Student: How does a nanobody grip helices whose exposed side chains are largely greasy, with a few charges among them? The target is a DUF86 domain-containing protein from unclassified Comamonadaceae: MKSSRVADGLDHMLEAAQQAYVYVEGLAQEDFEEDKRAKQAVILNLIIIGEEATKLLKDEEAFVNQQPEIAWRGMKGMRNRIA

The starting nanobody, numbered sequentially like the target, is: QVQLVETGGGLVQPGGSLKLSCAASGSTFGIAFMGWYRQAPGKQRELVATMDPFGGTESEDSVKGRFTISRDNAKNTVYLQMNSLKPEDTAVYYCNASNLIPGLISYWGQGTQVTVSS

Predicted complex (target, then binder):
Amino acid sequence: MKSSRVADGLDHMLEAAQQAYVYVEGLAQEDFEEDKRAKQAVILNLIIIGEEATKLLKDEEAFVNQQPEIAWRGMKGMRNRIA
Amino acid sequence: QVQLVETGGGLVQPGGSLKLSCAASGSTFGIAFMGWYRQAPGKQRELVATMDPFGGTESEDSVKGRFTISRDNAKNTVYLQMNSLKPEDTAVYYCNASNLIPGLISYWGQGTQVTVSS
Repeated sequence: MKSSRVADGLDHMLEAAQQAYVYVEGLAQEDFEEDKRAKQAVILNLIIIGEEATKLLKDEEAFVNQQPEIAWRGMKGMRNRIA
Repeated sequence: QVQLVETGGGLVQPGGSLKLSCAASGSTFGIAFMGWYRQAPGKQRELVATMDPFGGTESEDSVKGRFTISRDNAKNTVYLQMNSLKPEDTAVYYCNASNLIPGLISYWGQGTQVTVSS
């Protein structure tokens, strides 16, 4: 059973992933690559995903260690690269 | 659907090198992360290295400095260069591709065996 803080963090990550998908849905890759607003919207949601992963790494280490297949540090690193 | 095919595994002596390849095919638009995982006999599958959509990489501490992940976007292929191989690196190596949350919402290859033995 995970805590409500873990559940909230996962929900935020999944919501951000869904939002990013909305901005790419129905676009060909070349159309997305030329769409500055869609790209910026996707980047914002990647930052959100990385922020939530960073919080879980800091505050919920036991849960993170139980999920070794999830690339927590990769998502944190991505966010730090953008920010 | 995305299909991932790993190649490059084999038997190698300690201190040796191998380069793994993972070719992605199918509907690859929207893939954000690619990475390598491994599973040794009797152990859970573990993350080895990831590459984010901006080319940034992260590696598990036990392989840092020895393994390098890289990508050829023209071929939709990610590589794992493995140097200074040790017996504890013996495992099935799996390629992983994901949209946004690697390891949770993702596609997996069938794996390639790497055996490090004298």

Tutor: It has to cover nonpolar surface while leaving the charges water or a partner. Every structure and outcome here is a model's prediction, plausible but untested.

Student: Binder G56, in CDR2, just grazes target R81. What does G56S do?

Tutor: It scores below the start, which stays the best design so far. Serine hydrogen-bonds to R81 and rests against it, so the contacts don't explain the drop. Perhaps the loop needs glycine's backbone freedom.

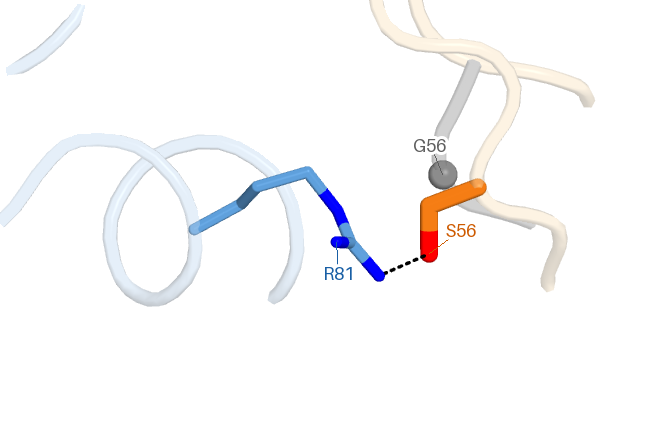
G56S beside target R81, with the old side chain gray, the new one orange and target residues blue. Throughout, dashed lines are the polar contacts of just the one model drawn; the text follows the consensus of the predictions, so the two can differ.

Student: In CDR3, P102 touches target A71 and M75 and shares a backbone hydrogen bond with A71. What about P102I?

Tutor: It scores about level, so proline stays. Isoleucine finds no steady contact, and binder I101 loses target M13. Why those losses cost so little is unclear.

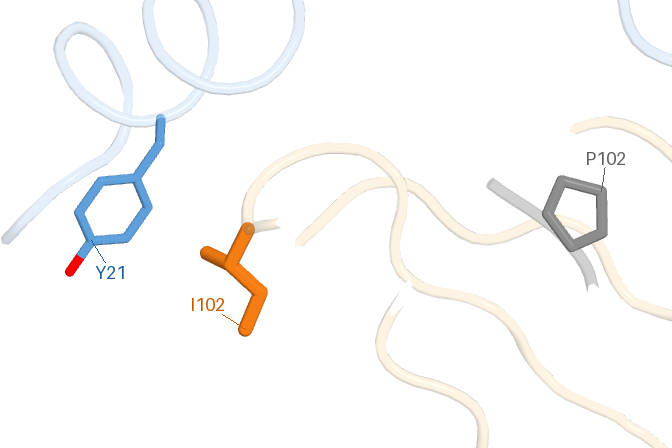
P102I near target Y21, with the old binder overlaid on the new pose.

Student: And G30P/T50L/E58H? G30 has no steady contact, T50 brushes target A71 and G74, and E58 lies against target R73 and G74.

Tutor: This candidate is expected to enhance affinity and becomes the best design so far. P30 meets target Y21 and V24, L50 settles onto A71 and G74, and H58 keeps glutamate's partners. Binder L47 also gains a backbone hydrogen bond with target P68. Added nonpolar contact probably helps, though no single mutation can take the credit.

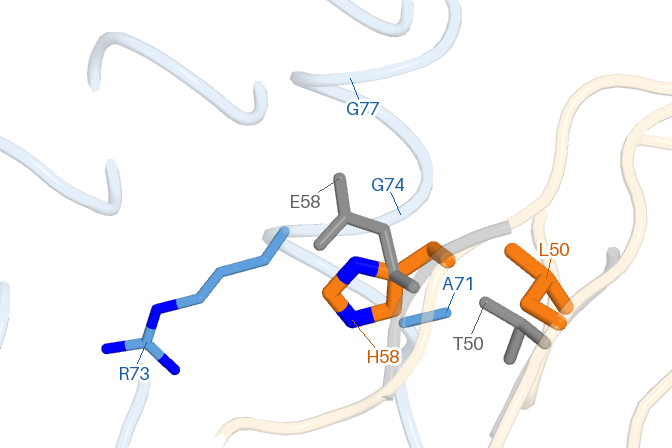
E58H and T50L with target A71, R73, G74 and G77.

Student: G56 still only grazes target R81. How does G56W fare?

Tutor: It scores below the best design so far and is dropped. Tryptophan lies against R81, but binder F29 loses target V24 and binder L50 loses target A71. With both a small and a large replacement doing worse, glycine itself may matter.

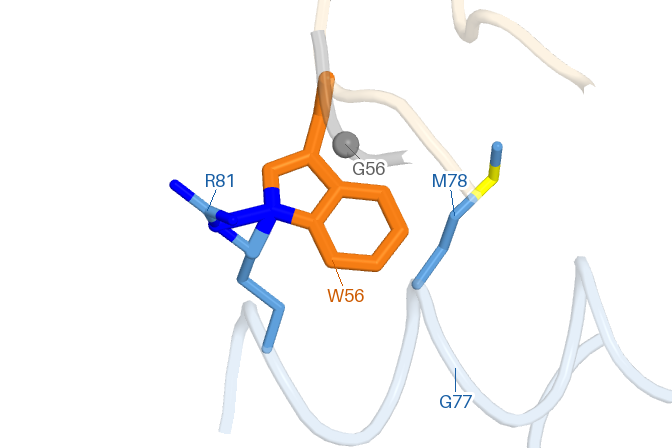
G56W with target G77, M78 and R81.

Student: What about G56D/L100A/I101P? Besides that glycine, it changes L100, on target A17 and A20, and I101, on target M13, L14, A17 and M75.

Tutor: It is expected to reduce affinity sharply and is set aside. The binder has no reliable placement, so there are no new contacts to read. Trimming two hydrophobic side chains and stiffening CDR3 could be responsible, as could losing the glycine.

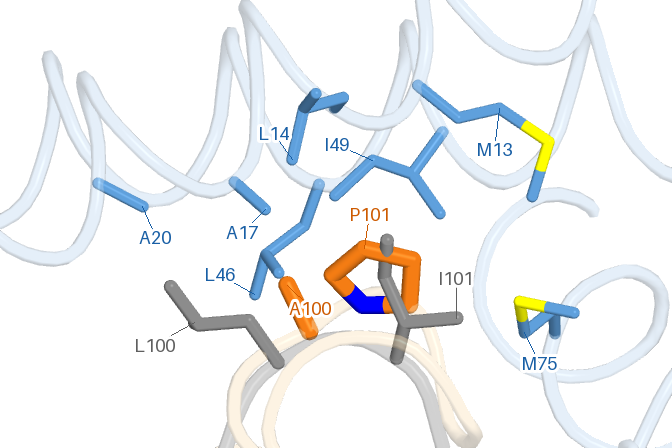
I101P and L100A with target M13, L14, A17, A20 and M75.

Student: Consider F29Q/L100F/L104W. F29 sits on target V24, Q29 and F32, L100 on target A17 and A20, and L104 skims target L14.

Tutor: That scores above the best design so far and replaces it. F100 spans target A17, A20, Y21, V24 and L46, while W104 reaches target L10, L14 and I70. The binder's Q29 makes only glancing contact, but its neighbors P30 and I31 pick up target L27 and F32, respectively. The larger rings plausibly cover the greasy surface better, though the three mutations aren't separated.

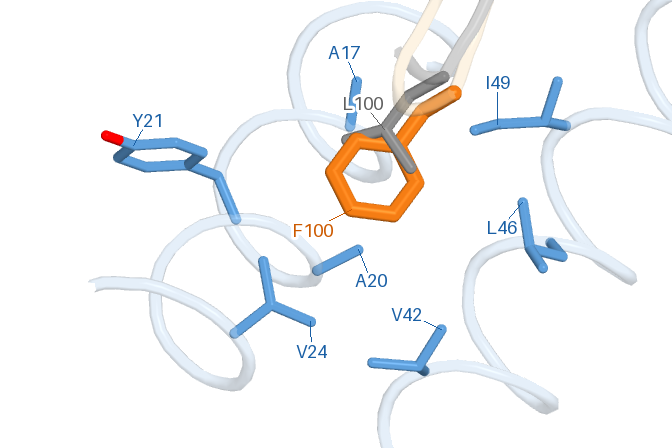
L100F with target A17, A20, Y21, V24 and L46.

Student: How about I31W/P53Y/F100K? I31 touches target F32 and V42, P53 barely reaches target L46 and M78, and F100 holds the patch you just described.

Tutor: It scores far below and is discarded. No dependable pose emerges. Lysine would bring a charge onto nonpolar surface, and the two new rings may not fit.

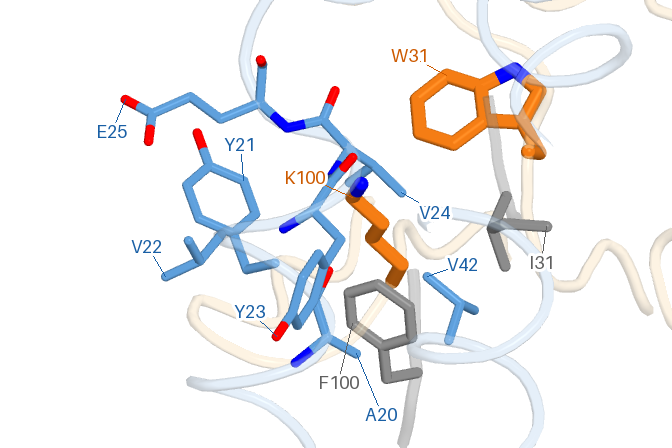
F100K and I31W, overlaid on the earlier pose, with target A20, Y21, V24 and V42.

Student: And F33Y/H58F/P102I? F33 rests on target L46 and M78, H58 on target R73 and G74, and P102 on target A71 and M75.

Tutor: A large reduction in affinity is expected, so none is kept. The binder's placement is again uncertain. P102I alone is neutral in the starting design, which casts some suspicion on the others. Tyrosine's hydroxyl, for instance, might be buried without a partner.

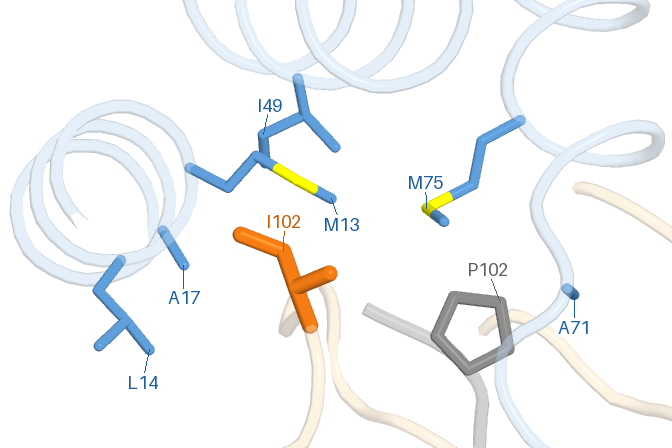
P102I, overlaid on the earlier pose, with target M13, A71 and M75.

Student: F100L/I101T/P102R changes a CDR3 stretch whose residues touch, among others, target Y21, M13 and A71, respectively. What happens?

Tutor: It scores far below the best design so far, which stands. L100 only skims target A17 and L46, T101 and R102 both lie on target Y21, and binder W104 moves onto target A17, I49 and M75. The loop seems to rearrange, perhaps to keep its new polar groups from being buried.

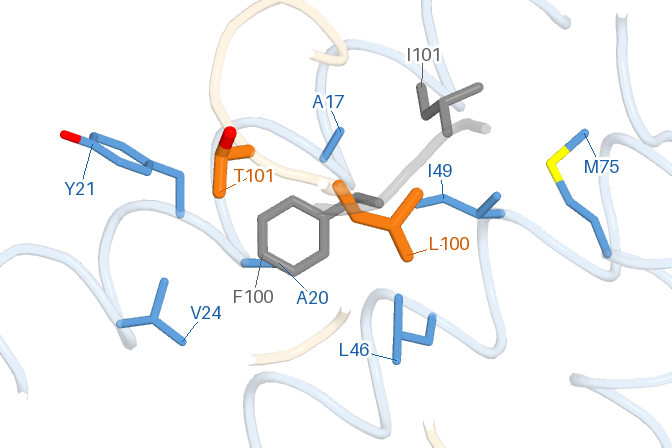
F100L and I101T with target A17, Y21, L46 and M75.

Student: Binder G103 lightly touches target E69 and I70. What does G103S do?

Tutor: It is expected to reduce affinity greatly, so glycine stays. Serine hydrogen-bonds to the backbone of E69, while binder P102 loses its backbone bond with target A71. P102I loses that bond without penalty, so it may not be the whole cause. The loop may need a shape that glycine adopts most easily.

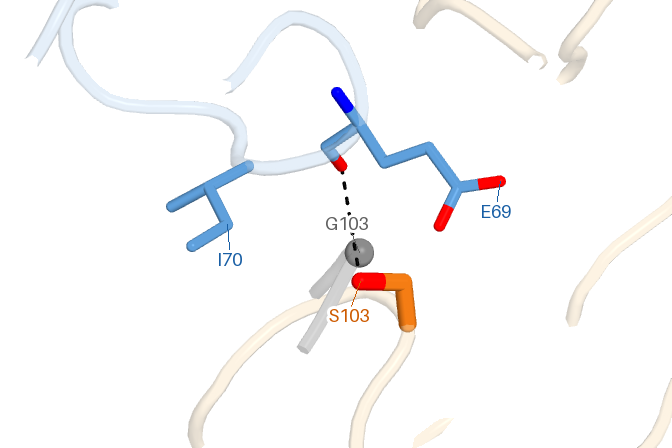
G103S with target E69 and I70.

Student: What of H58Y/F100L/P102R? H58 lies on target R73 and G74, F100 on the patch around target A20, and P102 on target A71 and M75.

Tutor: This candidate scores far below and is dropped. Y58 keeps histidine's partners, but L100 shifts to target M75, and binder I101 and R102 meet target Y21. Binder F33 loses target L46. The earlier candidate with F100L/P102R behaves similarly, suggesting that this pair unsettles CDR3.

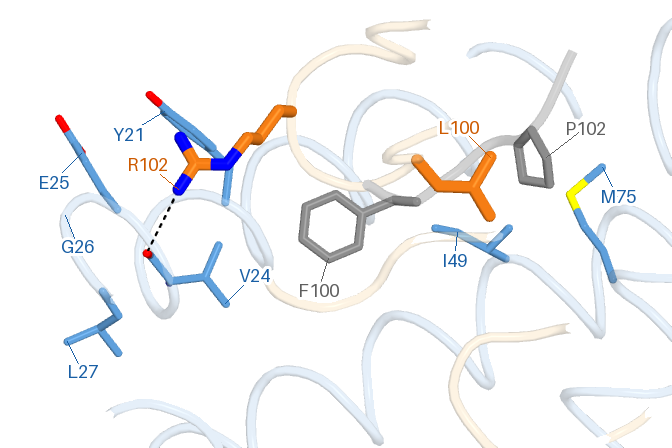
F100L and P102R with target Y21, V24, I49 and M75.

Student: I101 nestles among target M13, L14, A17 and M75. How does I101F do?

Tutor: It scores far below, and isoleucine is retained. The ring touches only target M13 and I49, binder F100 loses target V24, and binder L47 loses its bond with target P68. Both side chains are hydrophobic, so shape is the likely problem.

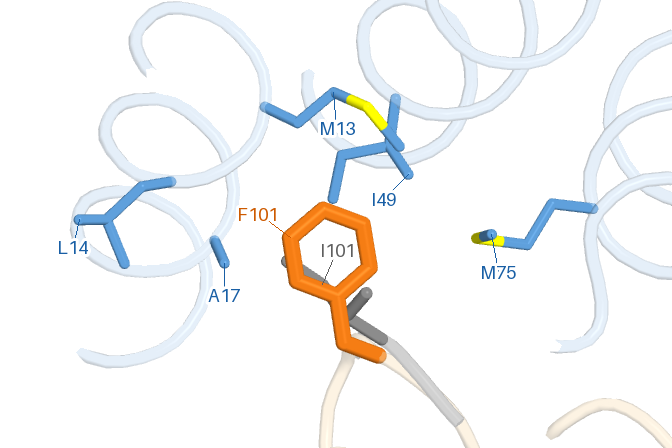
I101F with target M13, L14, A17, I49 and M75.

Student: And W104F, where tryptophan covers target L10, L14 and I70?

Tutor: Predicted affinity is essentially unchanged, and tryptophan stays. Phenylalanine keeps L14 and I70, and binder I101 gains target I49, while binder P30 and F100 give up some contact. Reaching L10 appears dispensable.

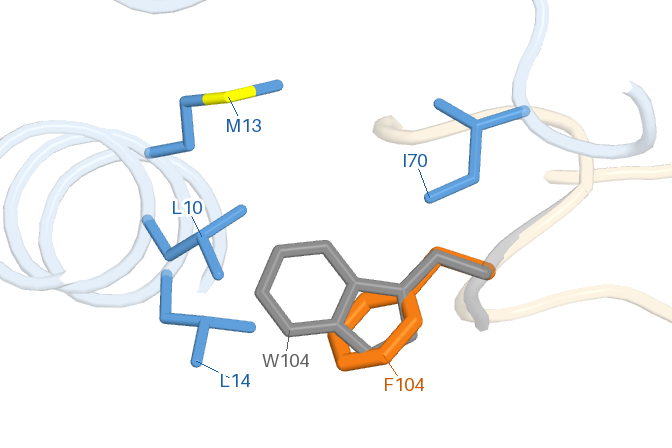
W104F with target L10, M13, L14 and I70.

Student: Take H58L/F100Y/G103A. H58 contacts target R73 and G74, F100 stretches from target A17 to L46, and G103 brushes target E69 and I70.

Tutor: It is expected to reduce affinity steeply and isn't kept. The binder shifts, leaving L58 barely touching target G77 and A103 without a steady partner. Y100 holds target A17, A20 and Y21 but loses V24 and L46. Given the G103S result, replacing the glycine could be enough to explain this.

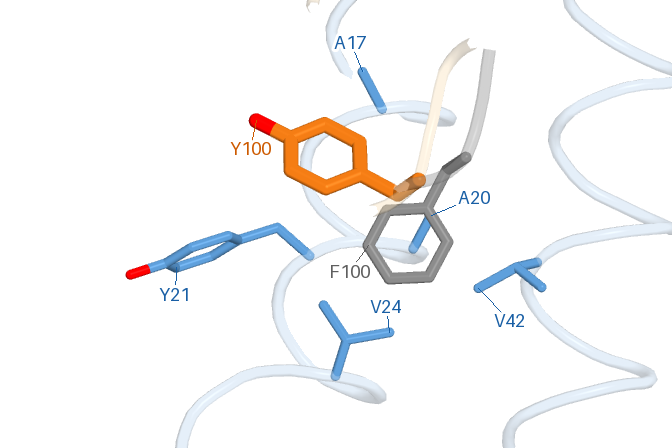
F100Y with target A17, A20, Y21 and V24, the old binder overlaid on the new pose.

Student: What about Q29V/F54W/P102F? Binder Q29 skims target Y21, V24, E25 and Q29. F54 sits among target I43, L46, M78 and I82, and P102 on target A71 and M75.

Tutor: The best design so far stands, as this scores far below it. Without a trustworthy pose, crowding by the larger rings at 54 and 102 is only a guess.

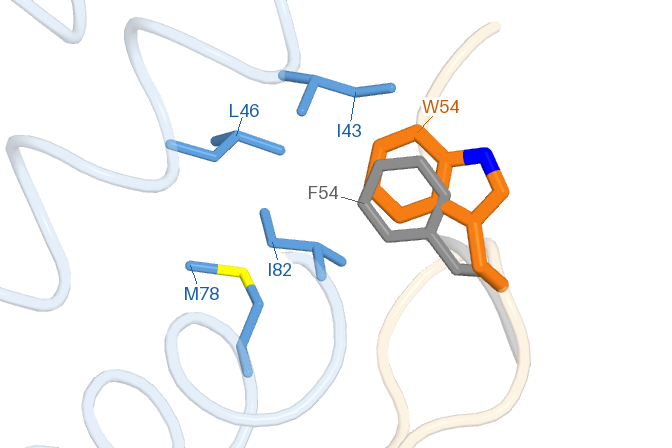
F54W with target I43, L46, M78 and I82.

Student: Binder I105 hardly touches target L14. What does I105D do?

Tutor: It is expected to enhance affinity and is carried forward. Aspartate makes no steady target contact. Binder I101 gains target I49, while binder P30 and W104 lose target L27 and L10. Those contacts don't clearly explain the gain, though a charged side chain may suit a position that probably faces water.

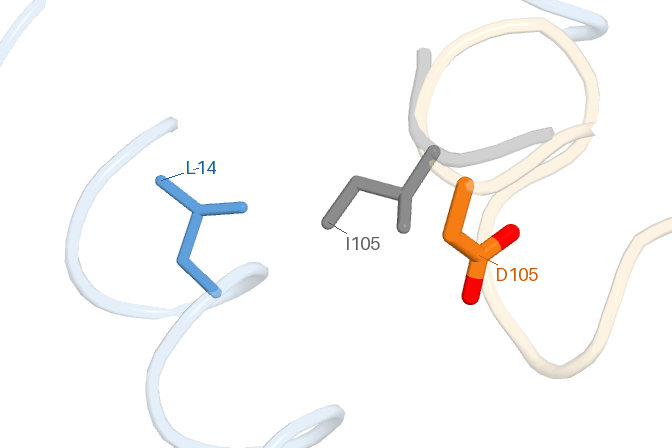
I105D near target L14.

Student: And L50P/F100L/W104P? L50 rests on target A71 and G74, F100 on the patch around target A20, and W104 on target L14.

Tutor: It scores far below and is rejected. P50 keeps only A71, L100 touches target L46 and I49, and P104 has no steady contact. Binder I101 also loses target L14 and I49. Smaller side chains probably cover too little, and the prolines may distort the backbone.

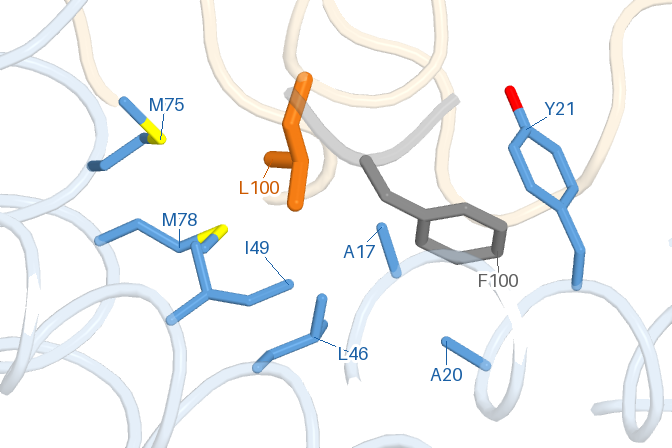
F100L with target A17, A20, Y21, L46 and I49.

Student: Which design is best overall?

Tutor: The one carrying F29Q/G30P/T50L/E58H/L100F/L104W/I105D. It scores far above the start, with a confidently predicted interface: QVQLVETGGGLVQPGGSLKLSCAASGSTQPIAFMGWYRQAPGKQRELVALMDPFGGTHSEDSVKGRFTISRDNAKNTVYLQMNSLKPEDTAVYYCNASNFIPGWDSYWGQGTQVTVSS

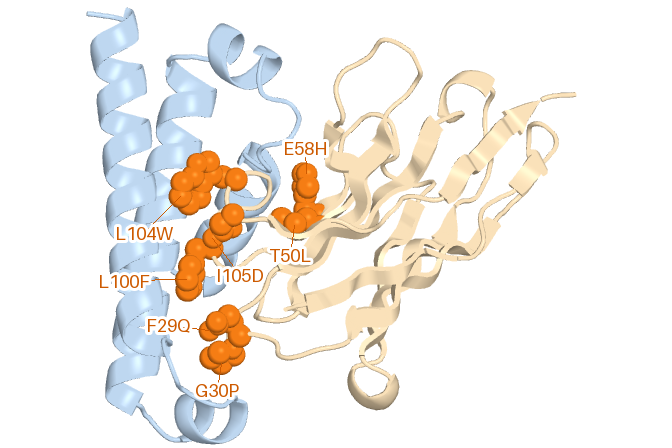
The final complex, with the target pale blue, the binder pale orange and side chains that differ from the start as orange spheres.

Student: So what does this target want from a binder?

Tutor: The predictions favor broad, well-fitted hydrophobic coverage. In CDR3, that means phenylalanine at 100 across target A17, A20, Y21, V24 and L46, branched isoleucine at 101 among target M13, L14, A17, I49 and M75, and tryptophan or phenylalanine at 104 on target L14. Binder P30 and I31 cover the area around target F32, binder F33 and F54 cover target L46 and M78, and binder L50 and H58 flank target G74.

Polar contacts complete the modelled interface. Binder R45 and D52 form salt bridges with target E69 and R81, and binder L47 and P102 make backbone hydrogen bonds with target P68 and A71.

The predictions also favor glycine at binder positions 56 and 103, even over a new hydrogen bond, and aspartate at 105. They disfavor phenylalanine at 101, along with combinations that shrink F100 or put polar or charged side chains at 100 to 102.